# Side-chain substitutions in a minibinder against a helix-turn-helix protein

The target is a DNA-binding helix-turn-helix protein from Lactobacillaceae, or possibly one domain of it. Its site spans several helices and a long loop, with hydrophobic patches among charged residues.

Target sequence: MSESLGQYLRSLRNTKHMSMADVREQTNITNSRLSKLENNQITDPSISVICKLSKCYGVDVVNVLNEAGMDIDKSTPFNHTSFLNKEEIDSLQRIIDLLTKERWNNEV

The binder has 67 residues in three helices and starts as: SMLDEVMETFEEVKDEVARKGRTDLAREMEIFLGLVERRVRAGTSPEEDRSLANLMILLIQMVLNSM

Every structure and outcome here is computed, with effects judged by comparing predicted interfaces rather than by measurement. Each trial modifies the working design, the best so far. Residues are the binder's unless labelled as the target's.

## Trial 1: Met29→Leu, Arg39→Tyr

Met29 grazes target Ile95, while Arg39 hydrogen-bonds to the backbone of target Phe83 and salt-bridges target Glu88. Against the working design, predicted binding is weaker. Leu29 gains packing, but Tyr39 keeps neither polar link, which probably costs more.

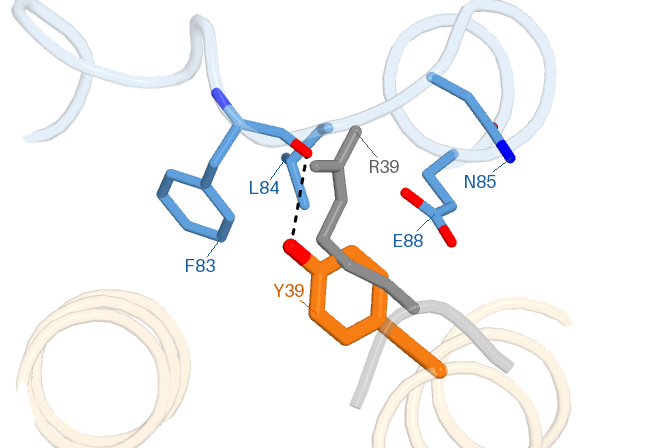
Arg39→Tyr near target Phe83 and Glu88, with the old side chain gray, the new one orange and target residues blue. Only one of the repeated predictions is pictured each time, with dashes for its possible hydrogen bonds; the discussion ignores those that don't recur across predictions.

## Trial 2: Asn54→Asp, Leu58→Tyr, Gln61→Asn

Asn54 and Leu58 brush the target loop, and Gln61 bonds to the backbone of target Val61 and Val62. The bottom line is no change in predicted binding. Tyr58 reaches target Pro77 and Asn61 trades one backbone bond for target Asp60, but the substitutions are not kept.

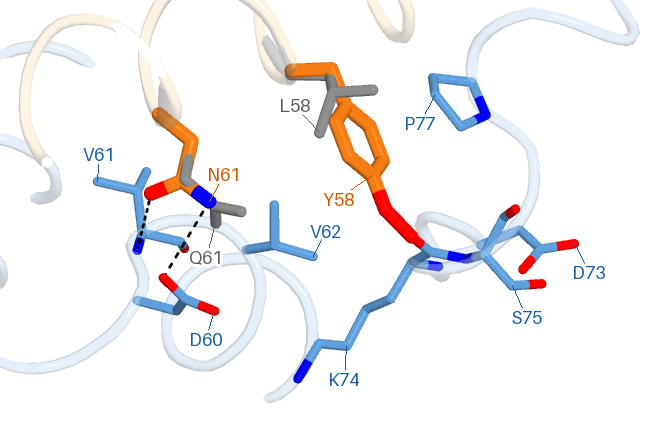
Gln61→Asn and Leu58→Tyr with target Asp60, Val61, Val62 and Pro77.

## Trial 3: Leu25→Lys, Glu28→Asn, Asn65→Pro

Leu25 lies against target Leu98 and Leu99, Glu28 pairs with target Arg94, and Asn65 bonds to target Asp60. Replacing them leaves the modelled hold looser. The salt bridge and hydrogen bond both vanish, and proline may also strain helix 3.

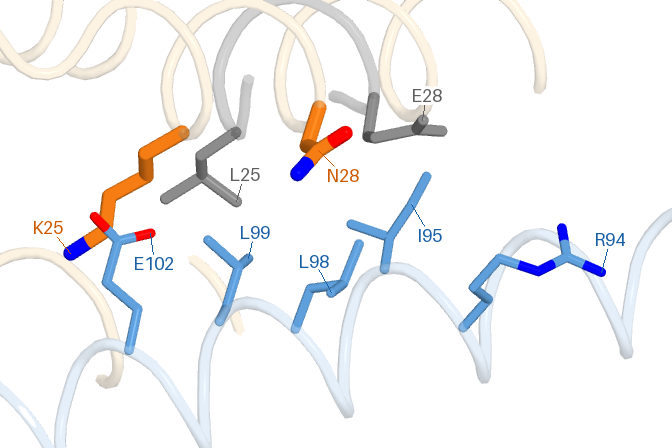
Leu25→Lys and Glu28→Asn beside target Arg94, Leu98 and Leu99.

## Trial 4: Gln61→Ser, Met62→Glu

Gln61 rests against target Asp60 and Val62, and Met62 against target Leu99. This pair is predicted to bind more strongly than the working design and is carried forward. Ser61 hydrogen-bonds to target Asp60, while Glu62 scarcely reaches the leucine. A short hydroxyl may suit that acidic spot, though the contacts do not fully explain the gain.

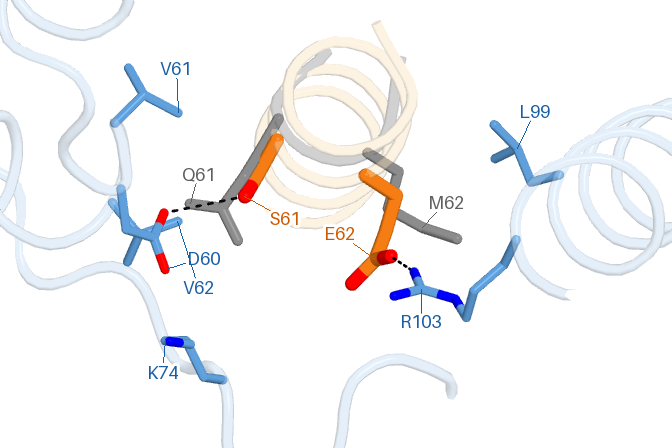
Gln61→Ser and Met62→Glu among target Asp60, Lys74 and Leu99.

## Trial 5: Glu5→Gly, Thr9→Ala, Asn54→Glu

Glu5 and Thr9 both touch target Ile47, and Asn54 touches target Ile72 and His80. The net result is improved predicted binding, so all three substitutions stay. Ala9 fits against target Ile47 and Ser48, Val6 regains contact with that isoleucine, and Glu54 bonds to target His80. Smaller side chains plausibly let helix 1 seat better.

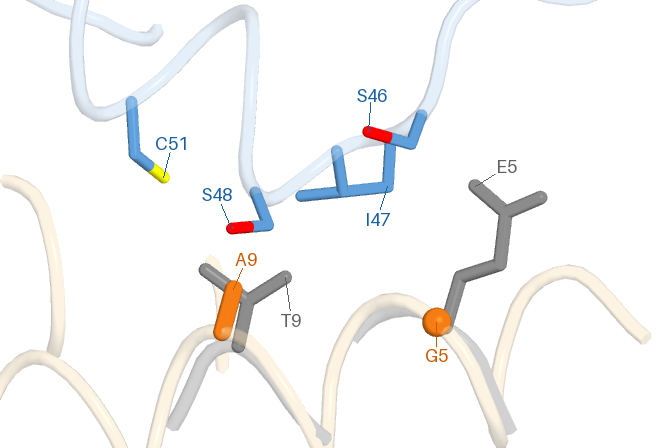
Thr9→Ala and Glu5→Gly facing target Ile47, Ser48 and Cys51.

## Trial 6: Arg22→Ile, Leu52→Val

Arg22, in a loop, contacts target Leu98 and Trp104, and Leu52 leans on target Phe83. The substitutions leave the computed hold as it was. Neither new residue keeps a steady contact, suggesting that those interactions are dispensable.

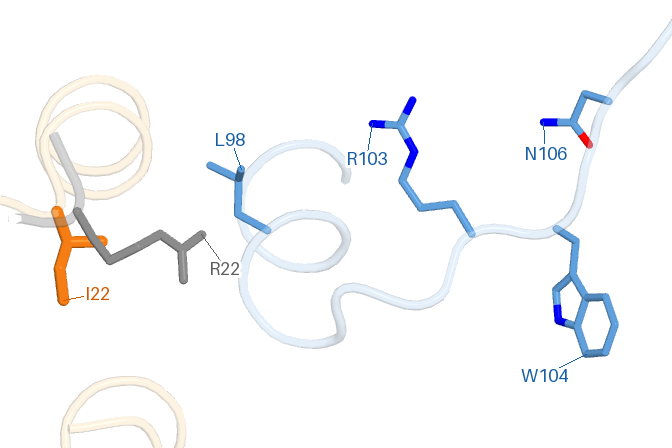
Arg22→Ile near target Leu98 and Trp104.

## Trial 7: Arg22→Met, Asn65→Lys

Arg22 bonds to the backbone of target Leu98, while Asn65 now only skims target Asp60 and Lys74. Compared with the working design, predicted affinity is equivalent. Met22 loses contact, and Lys65 salt-bridges target Asp60 without net benefit.

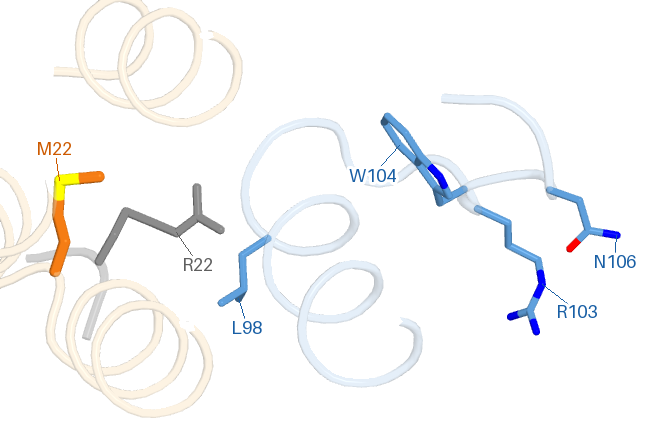
Arg22→Met beside target Leu98 and Trp104.

## Trial 8: Gly5→Pro, Ala9→Asn, Arg50→Met

Gly5 and Ala9 face target Ile47, and Arg50 bonds to the backbone of target Met70. The upshot is much poorer predicted binding. That bond disappears, as do links from helix 1 to target Ser48 and Lys55. Proline and the larger Asn9 may unseat the helix.

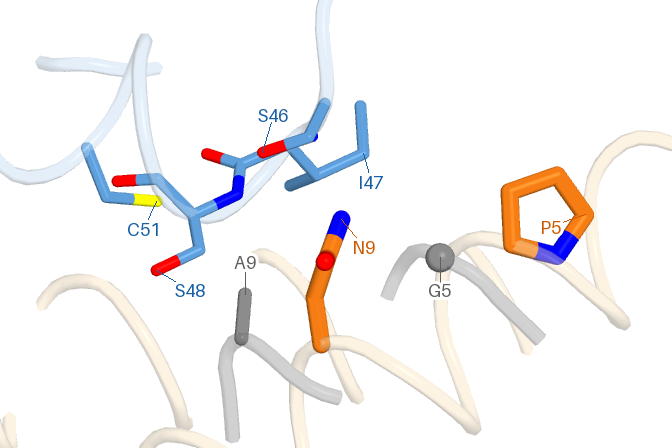
Ala9→Asn and Gly5→Pro opposite target Ile47 and Ser48.

## Trial 9: Lys20→Thr, Arg38→Lys, Asn65→His

Lys20 sits near the like-charged target Lys55, Arg38 pairs with target Glu87, and Asn65 grazes target Asp60. The modelled grip stays about the same. None of the replacements makes steady contact, so relief of repulsion may offset the lost salt bridge.

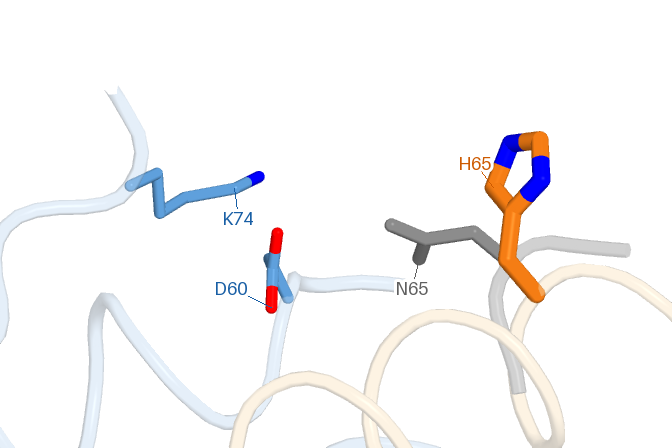
Asn65→His near target Asp60 and Lys74.

## Trial 10: Met2→Phe, Leu55→Ile, Leu58→Tyr

Met2 touches target Met70, Leu55 target Leu92, and Leu58 target Ile72, Lys74 and Pro77. Predicted binding is stronger than for the working design, and the set is adopted. Phe2 adds target Ile47, Ile55 adds target Phe78 and Thr81, and Tyr58 exchanges target Ile72 for target Phe78. Broader hydrophobic packing probably helps, although Tyr58 brought no net gain with different partners in trial 2.

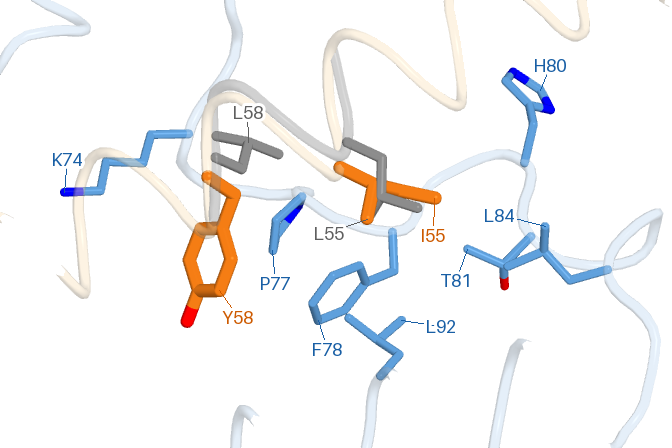
Leu55→Ile and Leu58→Tyr with target Pro77, Phe78, Thr81 and Leu92.

## Trial 11: Leu52→Glu, Glu54→Ile

Leu52 rests on target Phe83, while Glu54 now just brushes target Asp71 and Ile72. The bottom line is far poorer computed binding. Ile54 meets target His80, but Glu52 sits near target Glu88, probably replacing a hydrophobic contact with charge repulsion.

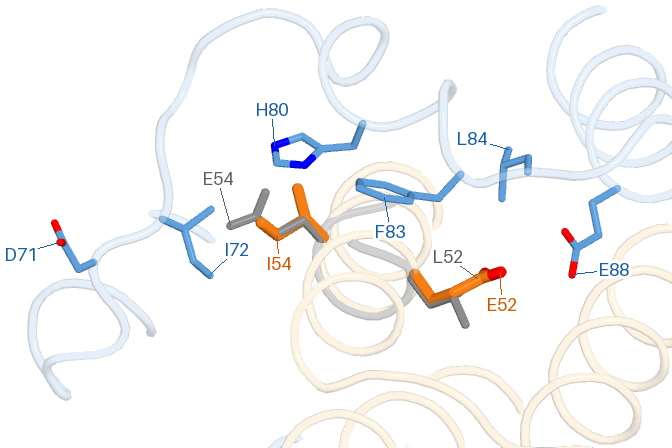
Leu52→Glu and Glu54→Ile near target His80, Phe83 and Glu88.

## Trial 12: Val6→Ala, Leu35→Phe, Ser51→Ala

Val6 contacts target Ile47, Leu35 target Glu87 and Glu88, and Ser51 target Phe83. These substitutions leave the predicted hold essentially unchanged. Phe35 adds target Ser91, perhaps balancing lighter contact from Ala6 and the loss of Arg38's salt bridge.

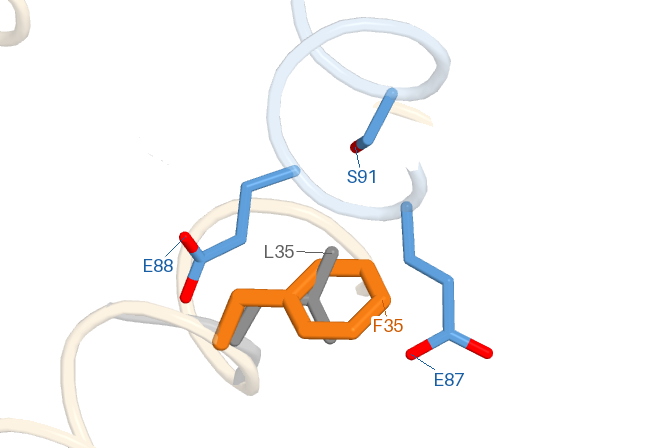
Leu35→Phe beside target Glu87, Glu88 and Ser91.

## Trial 13: Arg22→Ala, Ile31→Pro

Arg22 now pairs with target Glu102, and Ile31 skims target Ser91 and Arg94. The variant and the working design are equivalent in expected affinity. Ala22 and Val17 meet target Trp104, and Asp24 pairs with target Arg103. These contacts may compensate, though they do not explain why helix 2 tolerates proline.

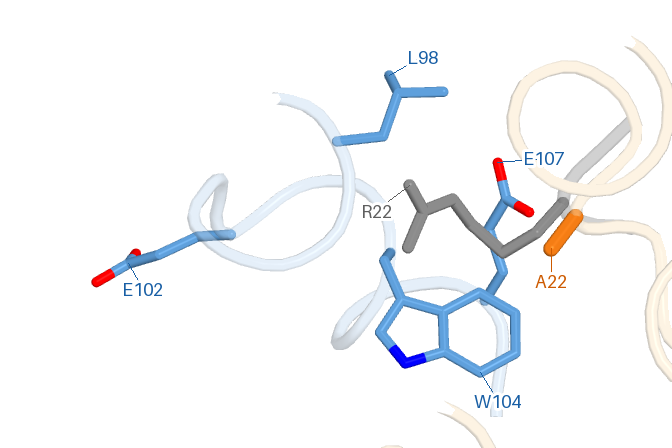
Arg22→Ala with target Glu102 and Trp104.

## Trial 14: Phe32→Gly, Ile60→Phe

Phe32 covers target Leu92 and Ile95, while Ile60 lightly touches target Cys51 and Val61. Overall, predicted binding is poorer. Phe60 packs more fully, but Gly32 abandons the hydrophobic patch and Ser61 loses its bond to target Asp60. Removing the ring is a likely cause.

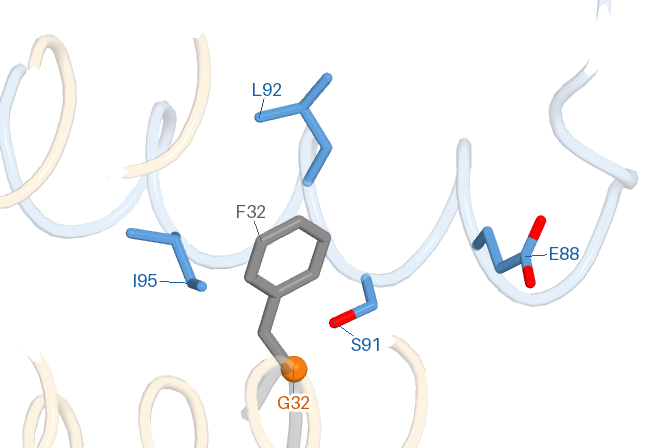
Phe32→Gly facing target Ser91, Leu92 and Ile95.

## Trial 15: Glu54→Gln, Met67→Leu

Glu54 lies at the edge of target Asp71 and Ile72, and the terminal Met67 grazes target Lys55. The pair loosens the modelled hold. Gln54 nevertheless gains packing and a backbone bond to target Asp73, while Leu67 stays marginal, so the contacts do not explain the loss.

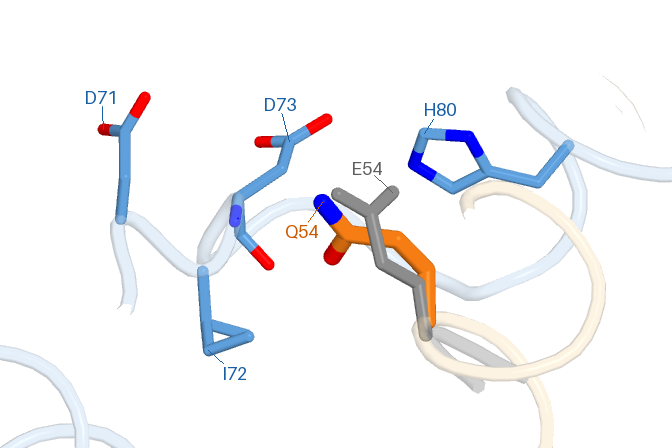
Glu54→Gln among target Ile72, Asp73 and His80.

## Trial 16: Ala9→Ile, Phe32→His

Ala9 sits against target Ile47, and Phe32 against target Leu92 and Ile95. Relative to the working design, predicted binding is far weaker. Ile9 adds target Ser48 and Cys51, and His32 bonds to target Ser91. Crowding at position 9, or a polar ring on a hydrophobic patch, could outweigh these additions.

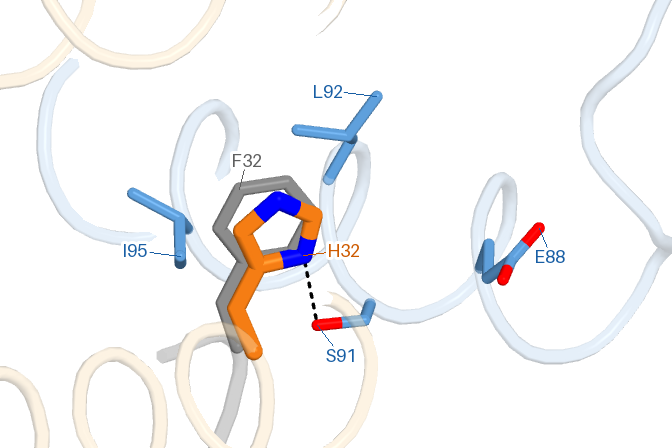
Phe32→His beside target Ser91, Leu92 and Ile95.

## Trial 17: Ala9→Phe, Arg50→Glu, Leu52→Asn

Ala9 touches target Ile47, Arg50 bonds to the backbone of target Met70 and Asp71, and Leu52 touches target Phe83. The result is much poorer modelled binding. All those contacts go, and Phe9 meets target Cys51 instead. Bulk, charge reversal and lost hydrophobicity may each contribute.

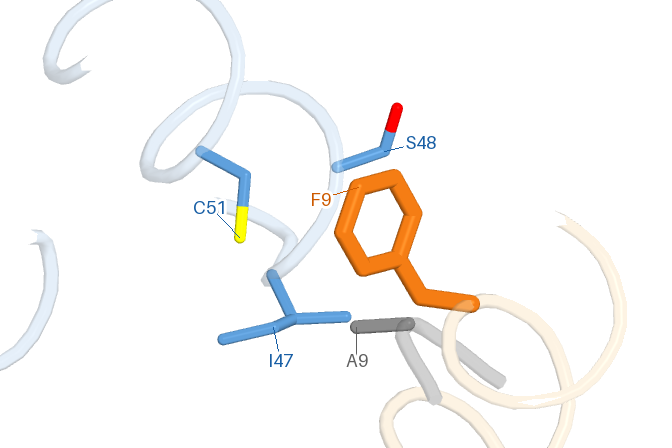
Ala9→Phe near target Ile47, Ser48 and Cys51.

## Trial 18: Val6→Ile, Ser66→Glu, Met67→Gln

Val6 leans on target Ile47, Ser66 skims target Leu99 and Glu102, and Met67 brushes target Lys55. The substitutions leave the predicted grip looser. Ile6 keeps its contact and Gln67 bonds to the lysine. Glu66 might repel target Glu102, but the contacts offer no clear cause.

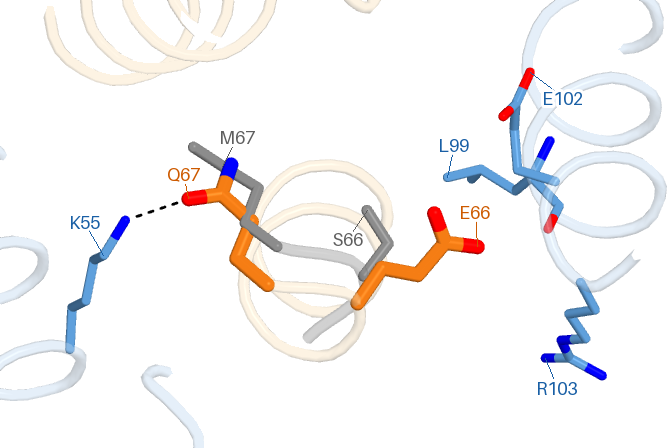
Ser66→Glu and Met67→Gln with target Lys55, Leu99 and Glu102.

## The final design

The best design comes from trial 10 and includes the substitutions of trials 4 and 5. It is predicted to bind far better than the start, with a confidently modelled interface.

Final sequence: SFLDGVMEAFEEVKDEVARKGRTDLAREMEIFLGLVERRVRAGTSPEEDRSLAEIMIYLISEVLNSM

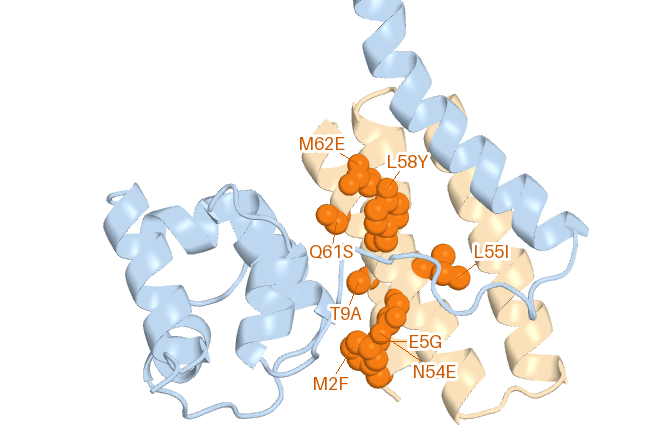
The final complex, with the target pale blue, the binder pale orange and side chains that differ from the start as orange spheres.

## What this target wants

Because the substitutions come in groups, preferences at single positions are inferences. The predictions favor broad hydrophobic coverage: Phe2 on target Ile47 and Met70, Phe32 and Leu59 on target Leu92 and Ile95, and Ile55 and Tyr58 around target Phe78. They also favor a small residue at position 9 and a nonpolar one at 52.

Around this core, they favor keeping polar links from Glu28 to target Arg94, Arg39 to target Glu88, Arg50 to the target loop backbone, and Ser61 to target Asp60. Glutamate appears to suit positions 54 and 62, the latter pairing with target Lys74 in the final model, while position 22 tolerates varied replacements.

The predictions argue against enlarging Ala9, replacing Phe32 with glycine or histidine, and placing an acid at 52 near target Glu88. Extra contacts alone are a poor guide to predicted affinity.